The target is an alpha/beta hydrolase from Chloroflexota: MGFETAHILGHSLGGFIAIDFALTHAETTSSLILADPAVGGFQWSKEVAEAFFVLPHKAANESGVSSARDALLHFPGFLPAMENPRAAPLFRRMITDYSGWHWFHENPVRSLDPPALPRLGEINIPTLIVLGAENSSDHHKVAEVINHGIKDSQLVLIPEAGHVLQLEAPESFMQTVSDFLRTIQAT

The starting binder is a 118-residue nanobody: QVQLQESGGGLVQPGGSLRLSCIASGRISSIFAIGWFRQVPGKERTFVSGIIWKFGVPYYVNSVKGRFTISRDRAKNTVYLQMNSLKPEDTAVYYCAAKPPYGGYDYWGQGTQVTVSS

Folding the sequences together gives this model.
């Protein structure tokens, strides 16, 4: 029989998707690893929405993709990556290579209805939440809500890392993930 | 050991507004979320909106997002549902419900009728 279960890892929007996947395909998911996650149904603060979504979108449509990338770099959650000598060159290259497709097209993401937030208690698998300690207050609240709602979950803060913690603190991130996977008894 | 009491239902014209209240009493510290369900005769209760009690984080189903606003007053142990731009399809009995962190909604109010009709 070809049935398999998998450990699912998601960063940011990927975390949003991973949670929704675990809710809809519970029998195929062995564990959940969420790095600086988003979650369905969470309403972002004006500050985060403006810095991460509104202002870059406006800049893209008024002055082009280069201006949008510049605007996006002012999201406070990226500041630790920009100030980290090892991460900054990689992060700048990532942003420079970003096509900006979603700034010019309607958002294709479809979330659950009801959203994941009221459904977190349905997740009964081991869950690791890893959060950059310097990430936005919204991302801290998202991580805390997920940890509060998922019974078998743990929240690990990575010091001196922000929204791109896998670039900012790769050794700590990988150690945290490895320790989590070692301690769970996958089915 | 949590009791919930709704108020604020009534009859309103399409496009109108109502504000529902839900007063919670008992062991409020054991509650993860307080929310609203609604039920049309002959159908199952469906979720409408809720708020994570500890953090004040609201969430909504798509059909009410932008029209309904849920909030809490910790001092009064009360959750409010402000319902704006009401439509005939919002007609239902509205129930306040509360849940612990790791289970379903264990505590329910008696319901309050909302009727949207010209």
């Amino acid at each position: 029989m070809g049935f398999e279960t998998a450990h699912i890892l998601g960063h940011s929007l990927g975390g949003f998707i991973a949670i929704d996947f675990a809710l809809t395909h519970a029998e195929t998911t062995s564990s959940l690893i969420l790095a600086d996650p988003a979650v369905g149904g969470f309403q972002w603060s004006k500050e985060v929405a403006e810095a991460f979504f509104v202002l870059p979108h406006k800049a893209a449509n008024e002055s082009g993709v280069s201006s949008a990338r510049d605007a996006l770099l002012h999201f406070p959650g990226f500041l630790p990556a920009m100030e980290n000598p090892r991460a900054a060159p990689l992060f700048r290259r990532m942003i420079t290579d970003y096509s900006g497709w979603h700034w010019f097209h309607e958002n294709p993401v479809r979330s659950l209805d009801p959203p994941a937030l009221p459904r977190l208690g349905e997740i009964n698998i081991p869950t690791l939440i890893v959060l950059g300690a310097e990430n936005s207050s919204d991302h801290h609240k998202v991580a805390e809500v997920i940890n509060h709602g998922i019974k078998d979950s743990q929240l690990v803060l990575i010091p001196e890392a922000g929204h791109v913690l896998q670039l900012e603190a790769p050794e700590s991130f990988m150690q945290t993930v490895s320790d989590f996977l070692r301690t769970i008894q996958a089915t | 050991q949590v009791q919930l009491q709704e108020s604020g239902g009534g009859l309103v014209q399409p496009g109108g507004s109502l504000r529902l209240s839900c007063i919670a009493s008992g062991r409020i510290s054991s509650i993860f979320a307080i929310g609203w369900f609604r039920q049309v005769p002959g159908k199952e209760r469906t979720f409408v909106s809720g708020i994570i009690w500890k953090f004040g984080v609201p969430y909504y189903v798509n059909s009410v997002k932008g029209r309904f606003t849920i909030s809490r007053d910790r001092a009064k142990n009360t959750v409010y549902l402000q319902m704006n731009s009401l439509k005939p399809e919002d007609t239902a009995v509205y129930y306040c419900a509360a849940k612990p962190p790791y289970g379903g909604y264990d505590y329910w109010g008696q319901g309050t009728q909302v009727t949207v009709s010209s």

The site spans the target loops G41–Q43 and D113–P115, the helical stretch L117–E122, and a helix face running from K141 to G149, with K151 just beyond. The nanobody meets it with all three CDRs and with framework residues such as F47, which rests on target P114. Numbering is sequential along each chain and follows no antibody scheme. All structures and binding outcomes here are computed predictions, with no measurements behind them. Each candidate is built from, and compared with, the best design so far, called the reference.

## Candidate 1: F32H and Y59W

Binder F32, in CDR1, lies against target H148 and G149, while Y59, in CDR2, covers target L117 and P118. The F32H/Y59W mutant is classified, by prediction, as strongly affinity-reducing and is discarded. It has no reliable bound arrangement, so contacts cannot show which substitution is responsible.

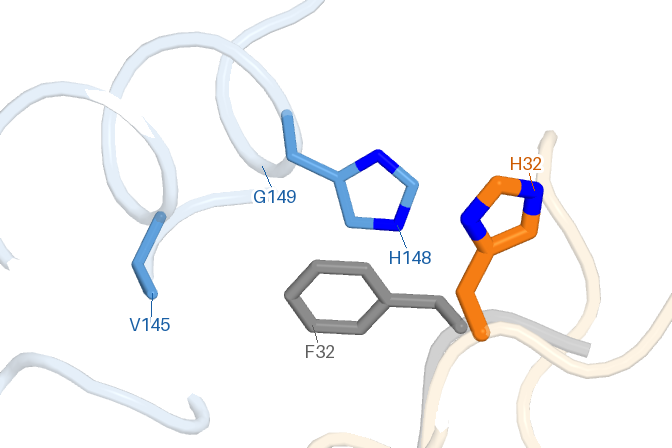
F32H is overlaid on the earlier pose near target V145, H148 and G149, with the old side chain gray, the new one orange and target residues blue. Here and below, any dashes link polar atoms that lie close in one sampled model; the text follows the consensus of the predictions, so the two can differ.

## Candidate 2: V57F and Y59N

In CDR2, V57 contacts target F42, K141 and V145, and Y59 contacts target L117 and P118. The V57F/Y59N variant looks like a far worse binder than the reference in the prediction. Its placement is uncertain, though crowding at 57 or lost nonpolar surface at 59 could contribute.

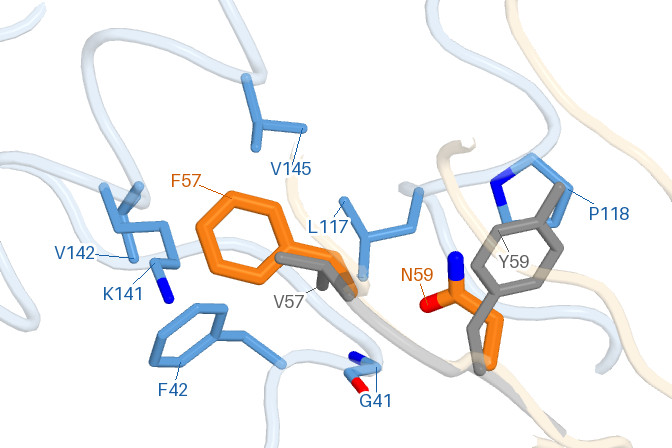
V57F and Y59N are overlaid on the earlier pose near target F42, L117, P118 and V145.

## Candidate 3: F32W and P101Q

Binder F32 sits on target H148 and G149, which P101 in CDR3 only grazes, along with target G121. Introducing F32W and P101Q gives a predicted improvement in binding, and this design becomes the reference.

W32 adds contact with target P118 and V145 and hydrogen-bonds to the L117 backbone, while Q101 bonds to the backbone of target H148 and G149. Both new side chains offer hydrogen-bond donors that the old ones lack, so either may help. Elsewhere, binder K54 gains a bond to target H148, and framework V61 and N62 leave the target's D113–P114 segment.

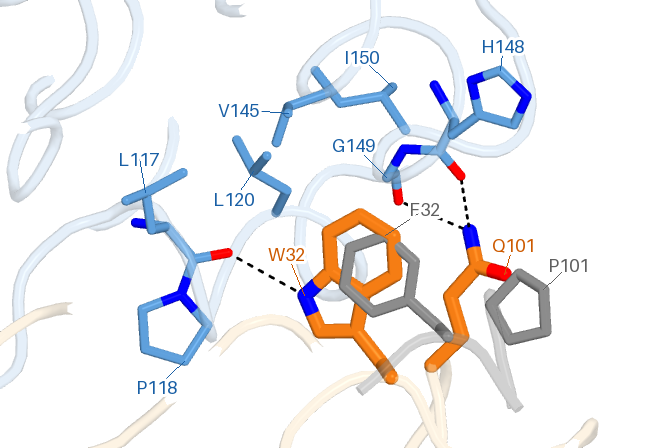
F32W and P101Q are shown with target L117, P118, H148 and G149.

## Candidate 4: Y102R and D106Y

In CDR3, Y102 rests on target G121 and K151, whereas D106 has no steady partner. With Y102R and D106Y included, the binder is expected to outbind the reference by a wide margin, and both are carried forward. The contacts do not explain this: R102 brings a like charge near target K151, and Y106 only brushes target P114 and P118.

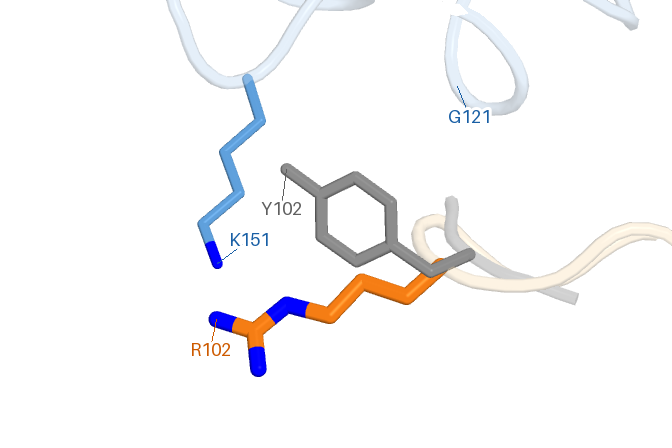
Y102R is shown beside target G121 and K151.

## Candidate 5: W32H, V57W and P58T

Binder W32 bridges the target's L117 and H148 helices, V57 contacts target F42 and K141, and P58 skims target G41 and Q43. The prediction flags W32H/V57W/P58T for a large affinity loss. No dependable complex emerges. Histidine may be too small to replace the indole, but its effect is not isolated.

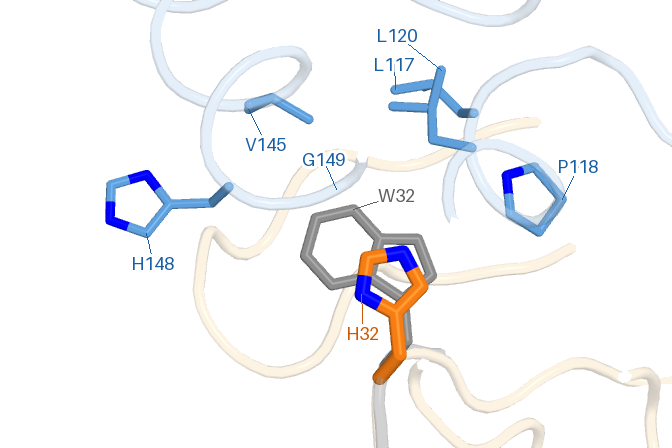
W32H is overlaid on the earlier pose among target L117, P118, V145 and H148.

## Candidate 6: V57L and P58I

Binder V57 lies against target F42 and K141, with P58 lightly touching target G41 and Q43. The V57L/P58I variant shows much poorer predicted binding. Its pose is unresolved. Since both substitutions remain nonpolar, altered shape or the loss of proline's backbone restraint is a plausible cause.

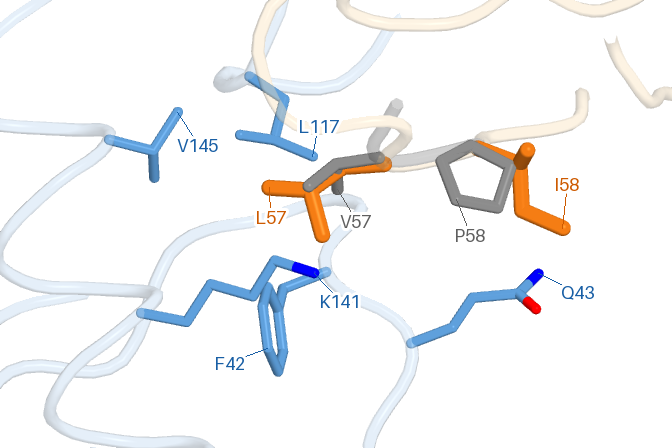
V57L and P58I are shown near target F42, Q43 and K141.

## Candidate 7: Y59L, K99Q and R102F

Binder Y59 covers target G41, P115, L117 and P118. In CDR3, K99 forms a salt bridge with target E122 close to target R119, and R102 neighbours target K151. The computed classification of Y59L/K99Q/R102F is strongly affinity-reducing. Glutamine cannot keep the salt bridge, but without a trustworthy pose the cause stays open.

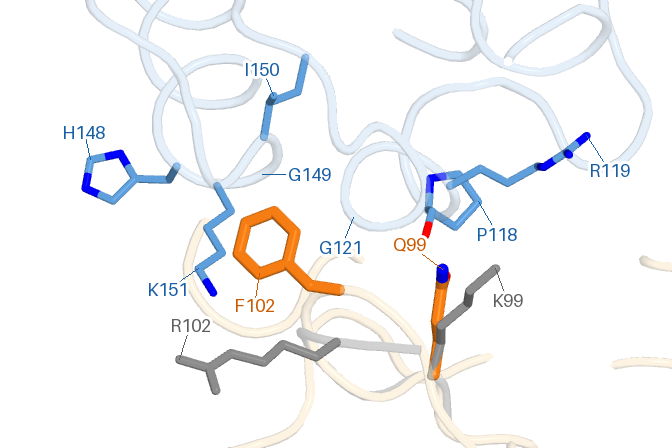
R102F and K99Q are overlaid on the earlier pose near target P118, R119 and K151.

## Candidate 8: F55Q and Y106L

F55 in CDR2 lies along target K141, E144, V145 and H148, while binder Y106 grazes target P114 and P118. As modelled, F55Q/Y106L looks like a much weaker binder than the reference. It cannot be placed reliably. Losing the aromatic cover on the helix is a likely contributor, although Y106L may also matter.

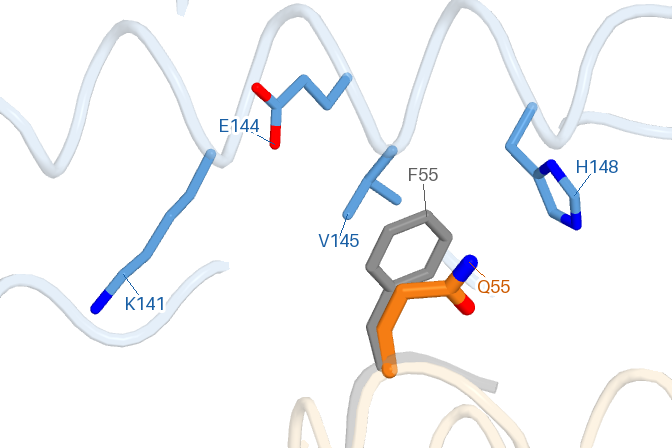
F55Q is shown against target K141, E144, V145 and H148.

## Candidate 9: Y59I, K99F and G104E

Binder Y59 covers the target patch around L117 and P118, K99 pairs with target E122, and G104 just reaches that same glutamate. Introducing Y59I, K99F and G104E improves predicted binding, and all three enter the reference.

I59 retains target G41, L117 and P118, and F99 lies against target P114, P118 and R119. Binder G103 gains a backbone hydrogen bond with target G121, while binder V57 loosens its contacts. Covering the prolines and relieving repulsion from R119 may outweigh the lost salt bridge. Binder E104 touches the like-charged E122, so its value is unclear.

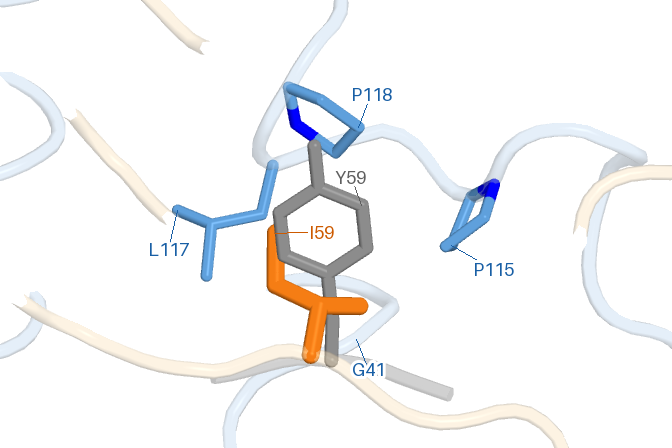
Y59I is shown with target G41, P115, L117 and P118.

## Candidate 10: F55Q and R102W

Binder F55 contacts target E144, V145 and H148, and R102 leans on target K151. F55Q/R102W is flagged for a large predicted loss of affinity. No credible pose results. This second loss involving F55Q suggests that the ring matters, though another substitution again accompanies it.

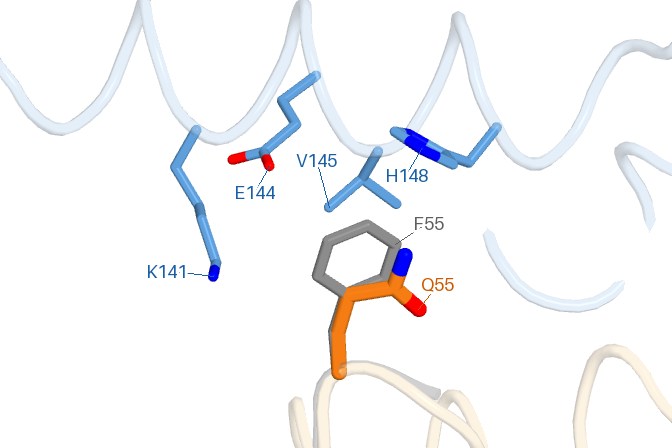
F55Q is overlaid on the earlier pose beside target E144, V145 and H148.

## Candidate 11: V57N, R102G and G103R

Binder V57 now only skims target F42, L117, K141 and V145. R102 touches target K151, and G103 bonds to the backbone of target G121. The V57N/R102G/G103R variant shows essentially unchanged predicted binding, and the reference stands.

G102 takes over the backbone bond, R103 grazes target N124, and N57 remains peripheral. The loop apparently compensates by holding G121 through a neighbouring residue.

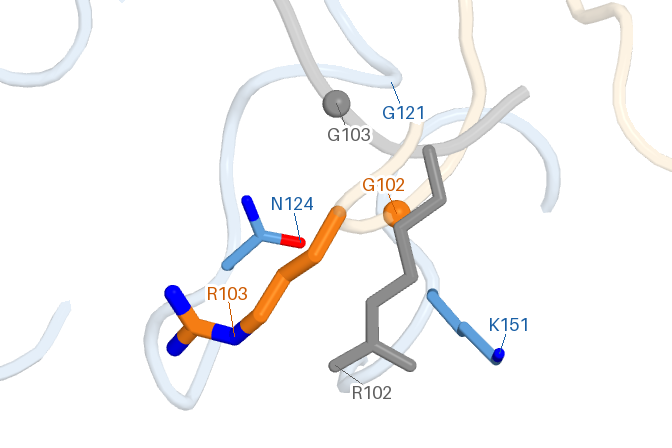
R102G and G103R are shown near target G121, N124 and K151.

## Candidate 12: V57W and Y106V

Binder V57 sits loosely near target F42, and Y106 now hydrogen-bonds to target E122. With V57W and Y106V included, the binder is expected to track the reference closely, and neither is kept. W57 settles against target F42, K141 and V145, while V106 makes no steady contact. A gain and a loss may cancel, or both may be minor.

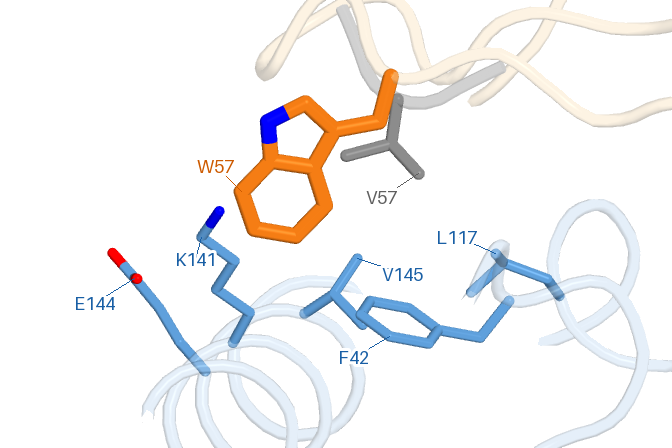
V57W is shown with target F42, K141 and V145.

## Candidate 13: W32Y and G103K

Binder W32 bonds to the target L117 backbone and contacts both helices, while G103 bonds to target G121. The prediction flags W32Y/G103K as making little difference to affinity, so the reference is retained.

Y32 preserves the L117 bond and most of the packing, and binder R102 assumes the bond to G121. Tyrosine probably substitutes well because it also combines a large ring with a donor.

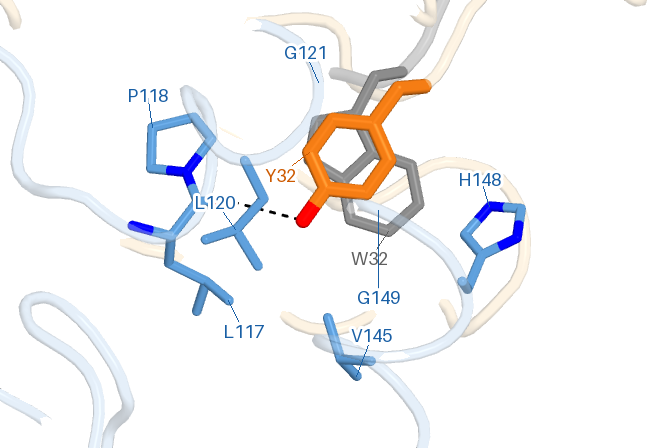
W32Y is shown among target L117, P118, L120 and H148.

## Candidate 14: I59Y, F99K and R102F

Binder I59 contacts target G41, L117 and P118, F99 covers target P114, P118 and R119, and R102 touches target K151. The I59Y/F99K/R102F mutant is predicted to fall in the strongly affinity-reducing class.

Y59 and F102 keep their positions' partners, but K99 only brushes target P118, R119 and E122, and binder F47 loses its backbone bond to target D113. Weaker packing at 99 is a plausible cause.

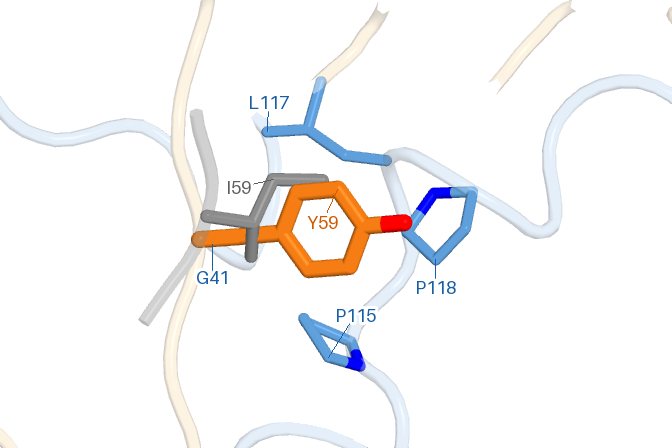
I59Y is shown with target G41, P115, L117 and P118.

## Candidate 15: I59V and F99M

Binder I59 and F99 both touch target P118 and residues around it. The I59V/F99M variant looks like neither a better nor a worse binder in the prediction, and is not adopted. V59 keeps the isoleucine's partners and adds target P115, while M99 retains only P118. Nonpolar character may matter more here than exact shape.

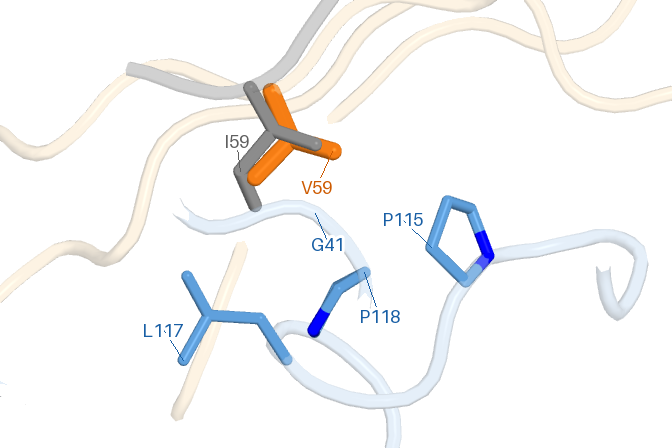
I59V is shown beside target G41, P115, L117 and P118.

## Candidate 16: W32Y and F99K

Binder W32 spans the two target helices, and F99 covers target P114, P118 and R119. Introducing W32Y and F99K produces a steep decline in predicted binding.

Y32 keeps its bond to target L117 and K99 regains the salt bridge with target E122, but binder G103 and Y106 lose their hydrogen bonds. Because W32Y is tolerated in candidate 13, F99K is the likelier cause, suggesting that the ion pair does not replace nonpolar packing.

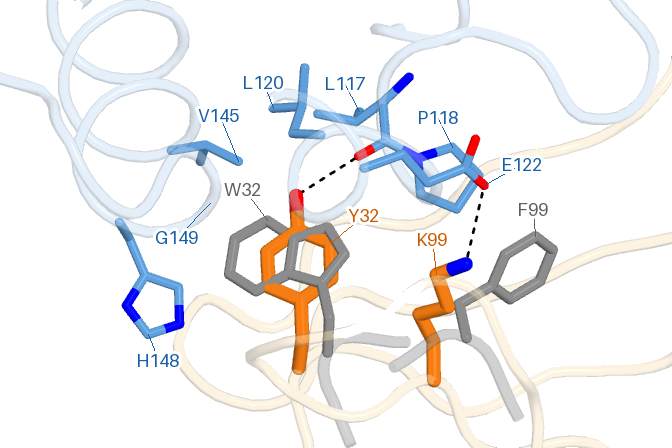
W32Y and F99K are shown with target L117, P118, E122 and H148.

## The resulting design

The best design overall is candidate 9: QVQLQESGGGLVQPGGSLRLSCIASGRISSIWAIGWFRQVPGKERTFVSGIIWKFGVPIYVNSVKGRFTISRDRAKNTVYLQMNSLKPEDTAVYYCAAFPQRGEYYYWGQGTQVTVSS

It carries F32W, Y59I, K99F, P101Q, Y102R, G104E and D106Y. It is predicted to bind far better than the starting nanobody, through a confidently modelled interface.

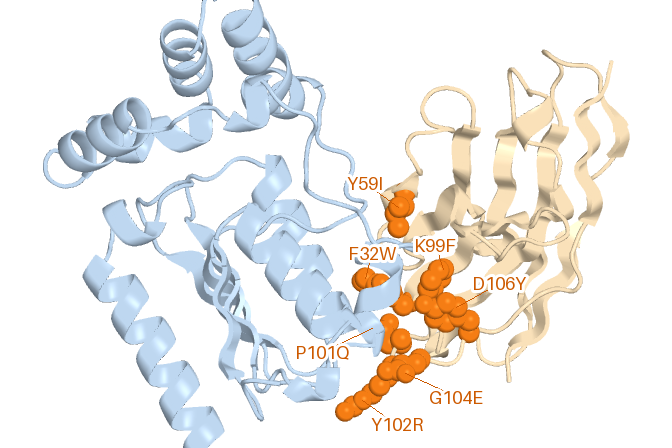
The final complex shows the target in pale blue and the binder in pale orange, with side chains that differ from the start as orange spheres.

The predictions favor a binder that covers the nonpolar surface around target P114, L117 and P118 and hydrogen-bonds to nearby backbone, although substitutions always come in groups and individual preferences are inferred. Binder position 32 suits a large aromatic donor, tryptophan or tyrosine. Position 55 favors phenylalanine against the V145–H148 helix, 59 accepts isoleucine or valine, and 99 favors phenylalanine or methionine. Q101 and the CDR3 backbone supply bonds to target H148 and G121, respectively.

In the final background, positions 57, 103 and 106 appear permissive, even though earlier candidates altered at 57 fare badly. The predictions argue most clearly against lysine at 99 and glutamine at 55. With less certainty, they also disfavor histidine at 32, replacement of P58 and an aromatic residue at 102.